# Interface mutations in a minibinder against an XRE family transcriptional regulator

Target, a bacterial XRE family transcriptional regulator: MASAFGARLRRLREAKKLTLQQVADAVGCTKAYIWELEMKEGQRPTAERVQALAKVLGVTMEDIMGEPMPSVPDASPEDVIFFRTYAGMTEDEKDRVRKTLKIIFPDKELPESKG

Starting binder, 72 residues: ESELLRVIRGMVDPVQNEKYYRFIRLYDGGDPRAAARIRFKPAATRLFMRFLQLVAATPEAELARTLREYLQ

The two are predicted to dock like this:
């Protein structure tokens, strides 16, 4: 079963149309290691390895790690807590929020829930 | 009146309600950095955060009943 990190890594790699081998070559590790990061739970890559992956994929370390609060000037403590609250919700909980908001604000377009 | 219904009615504010759905659209649409730049007034932040907590904690049958009551 893929971890959230592994699923995100796979999605970013596929968006760049890179193979497992191409990523492995660019990072300096084996194809098998990349496969394990994407497909297995409990992987604990070093910060250096994550940074190298982020460089190859053209994203920030926060993007690949799923960091819930990007560095944004002038964010109040309330803004930070709110952002982290939503970011920490499960997909089922987020789906309930989106469906509820559609009922409350029927004229607004919201992303389709993943079914 | 349940707390959830009161919170929902408080969120129907023409100035602030755009920010609620815009945040969700941006975050879930793949741009959490843009979502993080949205600034709410403190009262609106507290109201929306309470909404998130209540929707997550409320059983589905009770949520549906509350939404039916809101729509009356």
């Amino acid at each position: 079963m893929a971890s959230a990190f592994g699923a995100r890594l796979r999605r970013l790699r596929e968006a760049k149309k890179l193979t497992l081998q191409q990523v492995a070559d660019a990072v300096g590790c084996t194809k098998a290691y990349i496969w394990e990061l994407e497909m297995k739970e409990g992987q604990r890559p070093t910060a250096e390895r994550v940074q190298a992956l982020a460089k190859v994929l053209g994203v920030t370390m926060e993007d690949i790690m799923g960091e819930p609060m990007p560095s944004v000037p002038d964010a109040s403590p309330e803004d930070v807590i709110f952002f982290r609250t939503y970011a920490g919700m499960t997909e089922d909980e987020k789906d309930r929020v989106r469906k509820t908001l559609k009922i409350i604000f029927p004229d607004k377009e919201l992303p389709e829930s993943k079914g | 009146e349940s707390e959830l219904l009161r919170v929902i009615r408080g969120m129907v504010d023409p100035v602030q309600n755009e920010k609620y759905y815009r945040f969700i659209r941006l975050y879930d649409g793949g741009d959490p950095r843009a979502a993080a730049r949205i600034r709410f007034k403190p009262a609106a932040t507290r109201l929306f955060m309470r909404f998130l907590q209540l929707v997550a904690a409320t059983p589905e049958a009770e949520l549906a009943r509350t939404l039916r009551e809101y729509l009356q």

The site was a largely helical, hydrophobic surface that included target Phe82, Phe83, Tyr86, Val97, Leu101 and Ile104, with charged residues such as Asp79, Arg96 and Arg98 alongside. The binder covered it mainly with helices 2 and 4.

All structures and changes in binding came from computation, not measurement. Each mutant was made from, and compared with, the working design: the best design up to that point, initially the starting binder.

## p.Tyr27Leu

The binder bearing p.Tyr27Leu was predicted to engage the target less tightly than the working design. In helix 2, binder Tyr27 had lain against target Phe83, Tyr86 and Ala87, whereas leucine reached only Tyr86. Leucine was probably too short to span this patch, and it was not kept.

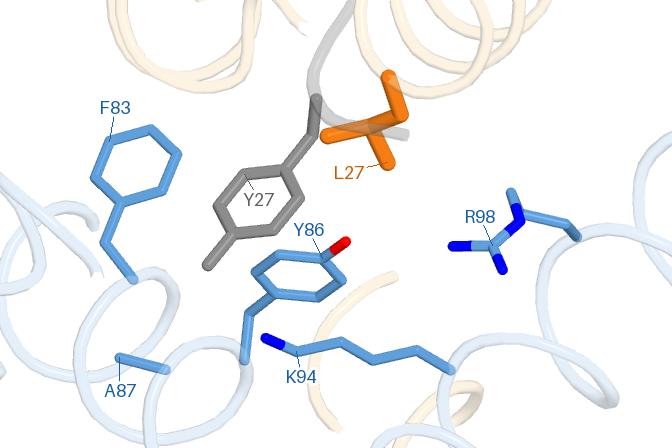
Close-up of p.Tyr27Leu, with the old side chain gray, the new one orange and target residues, including Phe83, Tyr86 and Ala87, blue. Throughout, dashed lines are the polar contacts of just the one model drawn; only those that persist from model to model count as bonds in the text.

## p.Val12Glu

Compared with the working design, p.Val12Glu produced equivalent predicted binding. Val12, in a binder loop, had only grazed target Ile104 and Phe105, and glutamate rested against Phe105. This peripheral position may have let the charge face solvent. Valine was retained.

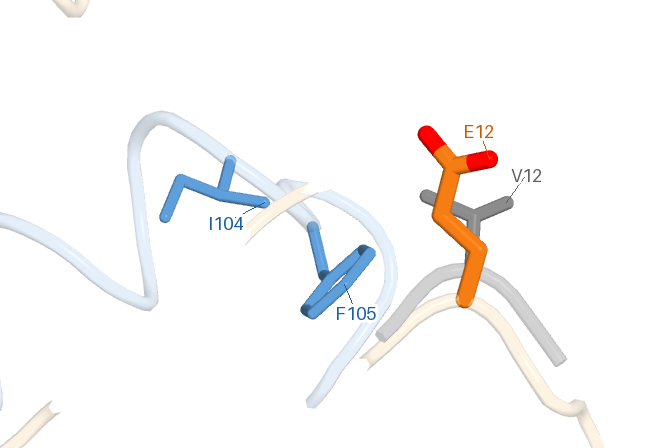
Binder p.Val12Glu beside target Ile104 and Phe105.

## p.Ala56Asp

For p.Ala56Asp, the prediction was no change in binding. Binder Ala56, in helix 4, had touched target Glu93 and made a backbone hydrogen bond to Arg96. Aspartate lost these interactions and placed a like charge near Glu93, so the contacts did not explain the tolerance. Alanine stayed.

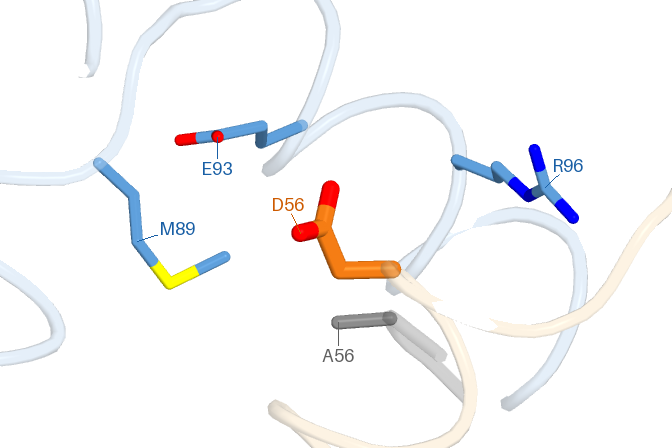
Binder p.Ala56Asp with target Met89, Glu93 and Arg96.

## p.Asp28Phe

Introducing p.Asp28Phe lowered the computed affinity. Binder Asp28, in helix 2, had formed a hydrogen bond with target Tyr86 and a salt bridge with Arg98. Phenylalanine lay against these residues and Lys94 but could make neither polar interaction, which probably accounted for the decline. The mutation was discarded.

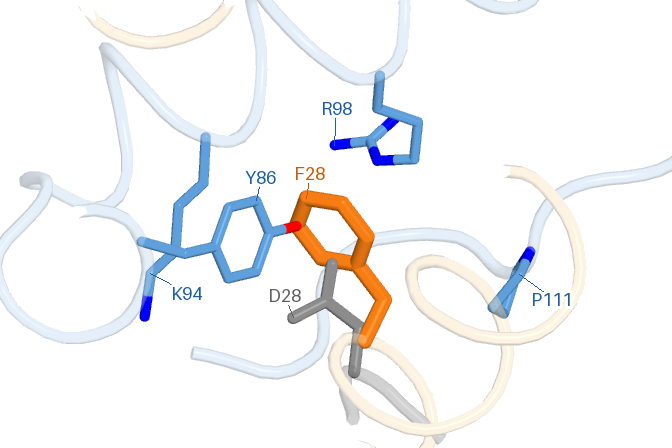
Binder p.Asp28Phe with target Tyr86, Lys94, Arg98 and Pro111, the old binder overlaid on the new pose.

## p.Glu60Asp

With p.Glu60Asp, predicted affinity was maintained. Binder Glu60, in helix 5, had scarcely reached target Arg96, while aspartate formed a salt bridge with it. Binder Ala56 lost its backbone hydrogen bond to the same arginine, possibly cancelling the gain. Glutamate was retained.

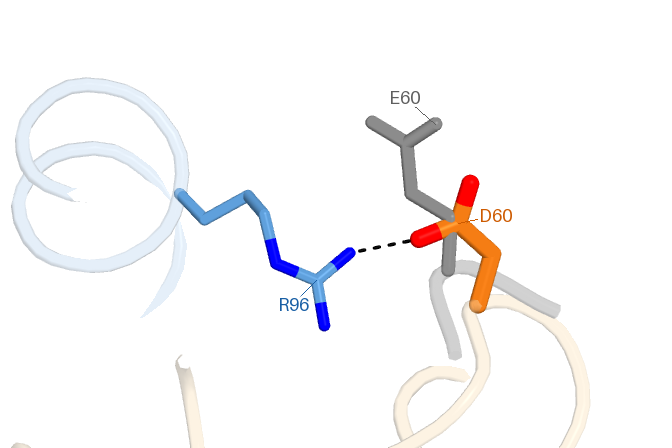
Binder p.Glu60Asp beside target Arg96.

## p.Ile24Glu

The p.Ile24Glu mutant was modelled as engaging the target less tightly than the working design. Binder Ile24, in helix 2, had nestled among target Tyr86, Arg98 and Leu110, but glutamate merely brushed Leu101 and Pro111. Binder Arg39 also lost its salt bridge to target Asp79. The position appeared to need nonpolar packing despite the nearby arginine, and isoleucine stayed.

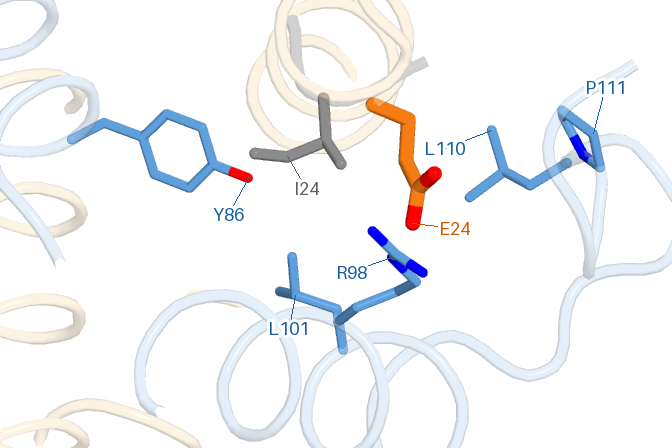
Binder p.Ile24Glu among target Tyr86, Arg98, Leu101, Leu110 and Pro111.

## p.Ala36Leu

Relative to the working design, p.Ala36Leu gave equivalent computed binding. In helix 3, leucine kept alanine's contacts with target Met69 and Phe83 but lost Pro70. Salt bridges elsewhere formed at target Lys94 and Glu78 and broke at Asp79, suggesting an exchange without net benefit. The mutation was not adopted.

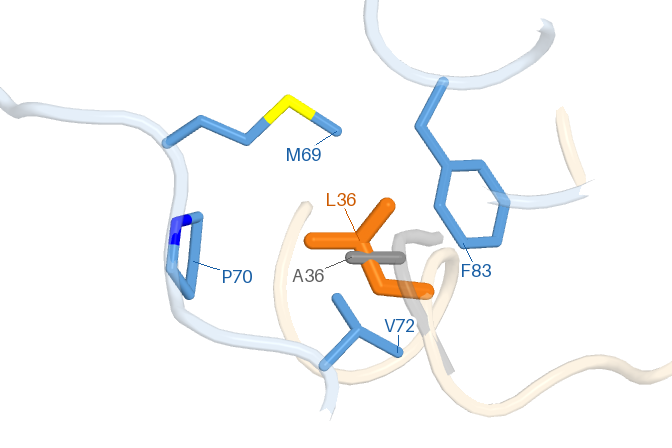
Binder p.Ala36Leu with target Met69, Pro70, Val72 and Phe83.

## p.Leu63Gly

The expected effect of p.Leu63Gly was no change in binding. Binder Leu63, in helix 5, had only skimmed target Arg96 and Thr100, and glycine made no persistent contact. Binder Val55 lost its backbone hydrogen bond to target Arg96 without evident cost. Leucine apparently contributed little to the interface, but it remained.

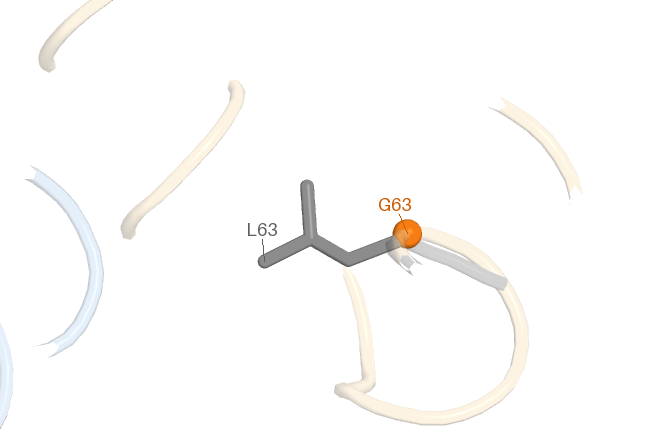
Binder p.Leu63Gly, the old binder overlaid on the new pose, with no target residue near enough to draw.

## p.Val55Trp

Introducing p.Val55Trp reduced the predicted affinity. In helix 4, tryptophan kept valine's packing with target Arg96 and Val97 and added Glu93, but lost the backbone hydrogen bond to Arg96. Binder Phe48 also parted from target Leu101, and binder Met49 from target Ile81 and Phe82. The bulky indole may have displaced the helix, and it was not kept.

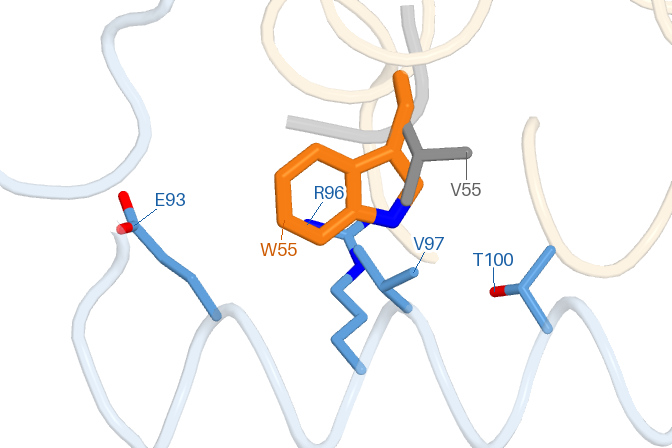
Binder p.Val55Trp with target Glu93, Arg96, Val97 and Thr100, the old binder overlaid on the new pose.

## p.Met49Thr

With p.Met49Thr, computed affinity improved. Binder Met49, in helix 4, had contacted target Ile81, Phe82 and Thr85, while threonine touched only Thr85. Binder Tyr20 now settled against target Phe82 and Leu101, although some other packing was lost, including binder Phe48 on Leu101. A compact, β-branched side chain may have let the helices seat more favorably. This mutant became the working design.

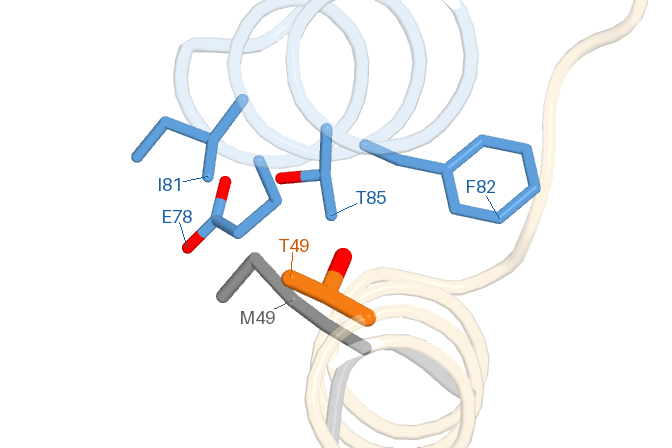
Binder p.Met49Thr with target Glu78, Ile81, Phe82 and Thr85.

## p.Tyr20Phe

The binder bearing p.Tyr20Phe was predicted to engage the target more tightly than the working design. Either ring at this helix 2 position lay against target Phe82 and Leu101, and binder Tyr27 gained contact with target Lys94. Removing the hydroxyl plausibly avoided the cost of burying a polar group among hydrophobic residues. The mutation was carried forward.

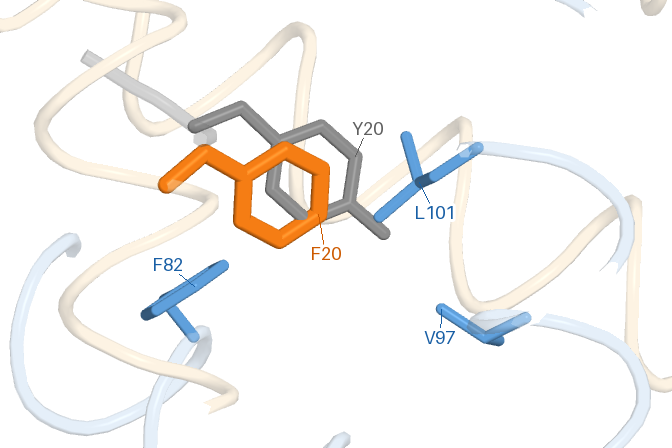
Binder p.Tyr20Phe with target Phe82, Val97 and Leu101.

## p.Ala36Val

Compared with the updated working design, p.Ala36Val produced equivalent modelled binding. In helix 3, valine kept contact with target Pro70 and Phe83 and exchanged Met69 for Val72. As with leucine here, binder Tyr27 lost contact with target Phe83, so added bulk may simply have redistributed the packing. Alanine was retained.

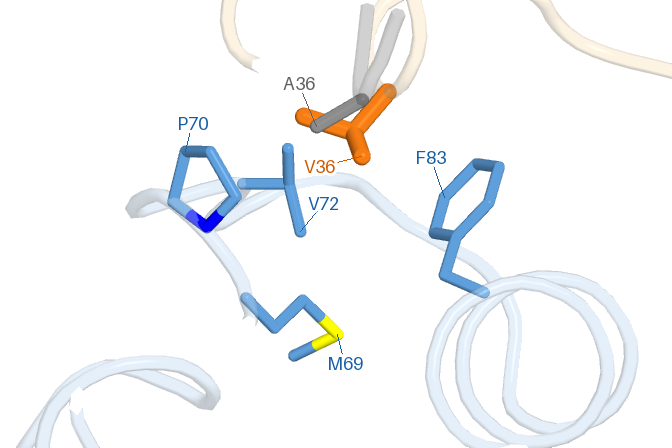
Binder p.Ala36Val with target Met69, Pro70, Val72 and Phe83.

## p.Arg33Leu

For p.Arg33Leu, no change in binding was predicted. Arginine and leucine at this helix 3 position both leaned on target Pro70, and other contacts were undisturbed. The positive charge therefore seemed dispensable. The working design stayed as it was.

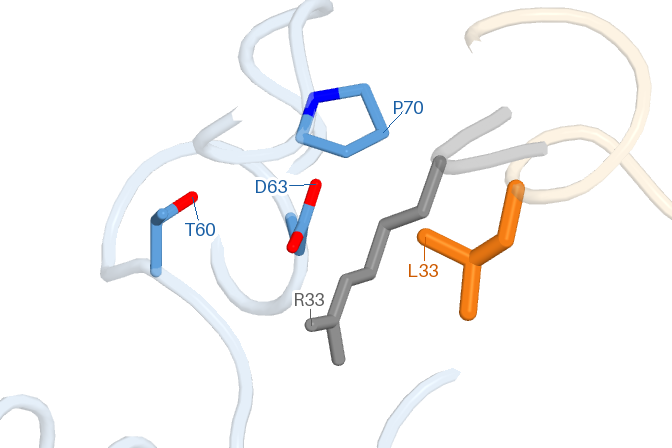
Binder p.Arg33Leu with target Thr60, Asp63 and Pro70.

## p.Tyr21Ile

Introducing p.Tyr21Ile raised the predicted affinity. Binder Tyr21, in helix 2, had touched target Phe105 and Lys108 and hydrogen-bonded to the Phe105 backbone. Isoleucine gave up Phe105, kept Lys108 and added Leu101 and Leu110.

Nearby, binder Ile24 and Asp28 regained contact with target Leu110 and Pro111, respectively, and binder Arg25 hydrogen-bonded to the backbone of target Glu109. The smaller aliphatic side chain probably suited the leucines and let this target loop lie closer to helix 2. The mutation joined the working design.

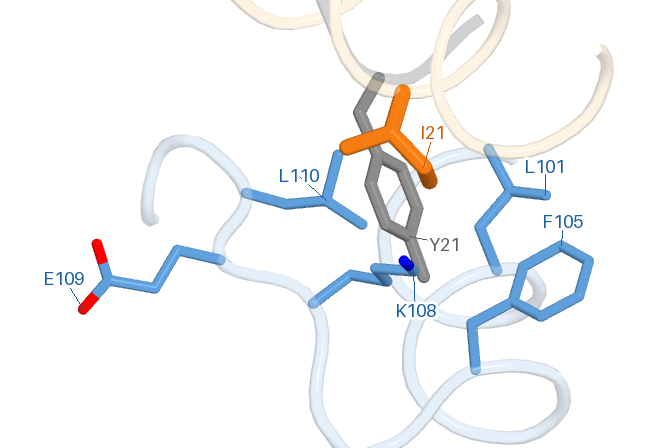
Binder p.Tyr21Ile with target Leu101, Phe105, Lys108, Glu109 and Leu110.

## p.Arg46Tyr

After p.Arg46Tyr, computed affinity held steady. Binder Arg46, in helix 4, had made only glancing contact with target Glu78, and tyrosine found no lasting partner. There was apparently little to lose at this position, and arginine stayed.

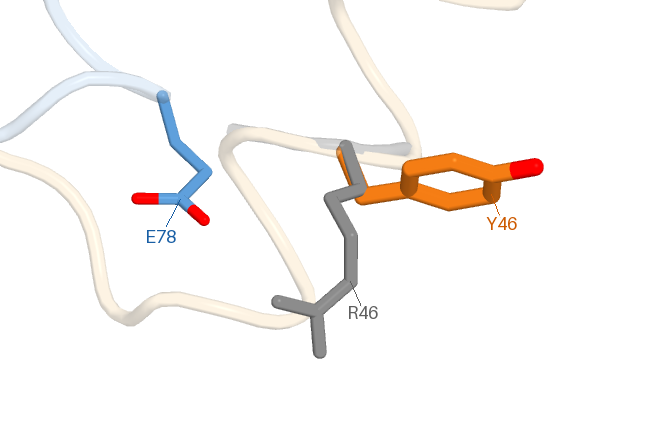
Binder p.Arg46Tyr beside target Glu78.

## p.Tyr27Met

The p.Tyr27Met mutant was expected to engage the target about as tightly as the working design. In helix 2, methionine preserved tyrosine's contacts with target Phe83, Tyr86 and Ala87, losing only Lys94. Its flexible chain covered the patch that leucine had not, suggesting that reach mattered more than aromaticity. Tyrosine was retained.

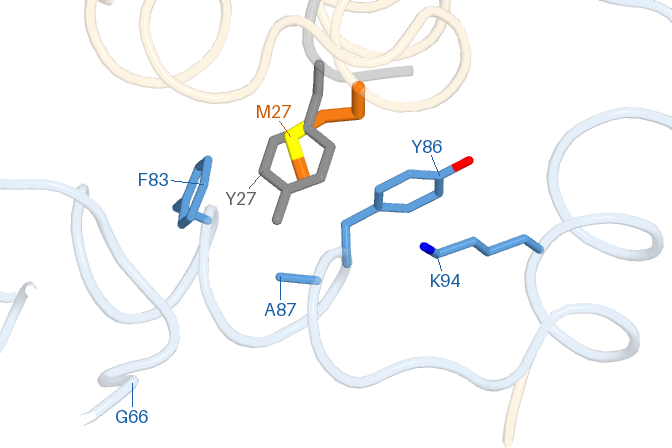
Binder p.Tyr27Met with target Phe83, Tyr86, Ala87 and Lys94.

## p.Glu60Tyr

Against the working design, p.Glu60Tyr gave equivalent predicted binding. Binder Glu60, in helix 5, by now formed a salt bridge with target Arg96, which tyrosine hardly touched. Together with the aspartate mutant, this suggested that the bridge added little. The mutation was not adopted.

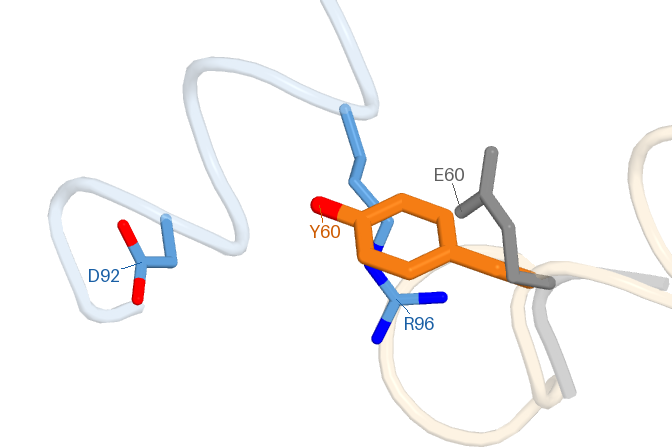
Binder p.Glu60Tyr with target Asp92 and Arg96.

## p.Tyr27Trp

The computed result for p.Tyr27Trp was no change in binding. Tryptophan in helix 2 kept target Tyr86 and Ala87, lost Phe83 and Lys94, and reached Pro70. Every tolerated residue here spanned Tyr86 and Ala87, which may have been the essential feature. Tyrosine again stayed.

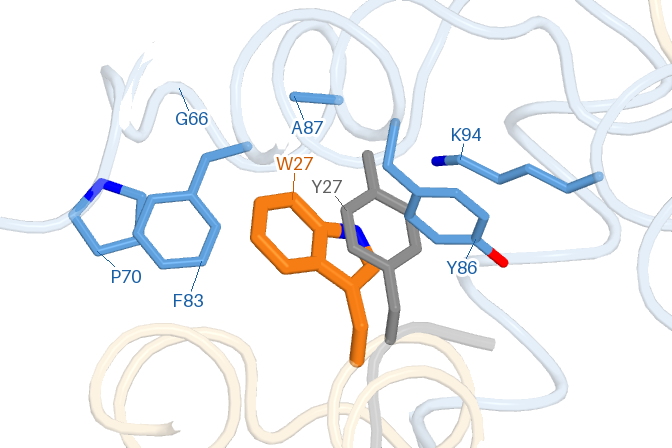
Binder p.Tyr27Trp with target Pro70, Phe83, Tyr86, Ala87 and Lys94.

## p.Thr49Ile

Introducing p.Thr49Ile preserved the predicted affinity. In the current working design, binder Thr49 in helix 4 rested on target Phe82, and isoleucine added Ile81. Both residues are β-branched, so shape rather than the hydroxyl may have explained threonine's advantage over methionine. Threonine was retained.

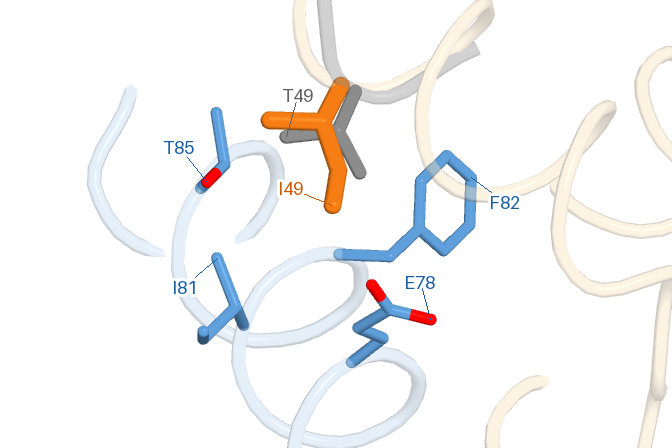
Binder p.Thr49Ile with target Glu78, Ile81, Phe82 and Thr85.

## The resulting design and the target's preferences

The best design overall combined p.Met49Thr, p.Tyr20Phe and p.Tyr21Ile, and its predicted binding was far better than that of the starting binder.

Final binder: ESELLRVIRGMVDPVQNEKFIRFIRLYDGGDPRAAARIRFKPAATRLFTRFLQLVAATPEAELARTLREYLQ

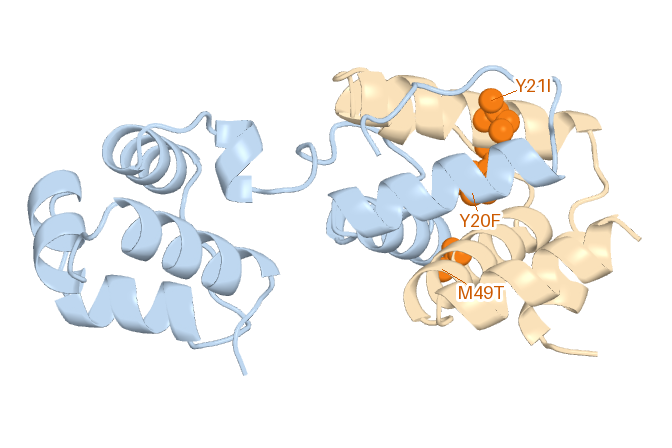
The whole final complex, with the target pale blue, the binder pale orange and the side chains that differ from the start as orange spheres.

The predictions favored a hydrophobic face on binder helices 2 and 4. In helix 2, this meant phenylalanine at position 20 against target Phe82 and Leu101, isoleucines at 21 and 24 against target Leu110, and a side chain at 27 long enough to span target Tyr86 and Ala87. Binder Asp28 supplied the polar match for target Tyr86 and Arg98. In helix 4, compact β-branched residues were favored at 49 and 55. Binder Phe23, Phe48, Phe51 and Leu52 also lined the modelled interface, but were not varied.

The predictions argued against leucine at binder position 27, glutamate at 24, phenylalanine in place of the aspartate at 28, and tryptophan's bulk at 55. The substitutions tried at binder positions 12, 33, 36, 46, 56, 60 and 63 made little difference. Overall, they favored a close fit at the hydrophobic center over added bulk or salt bridges at the rim.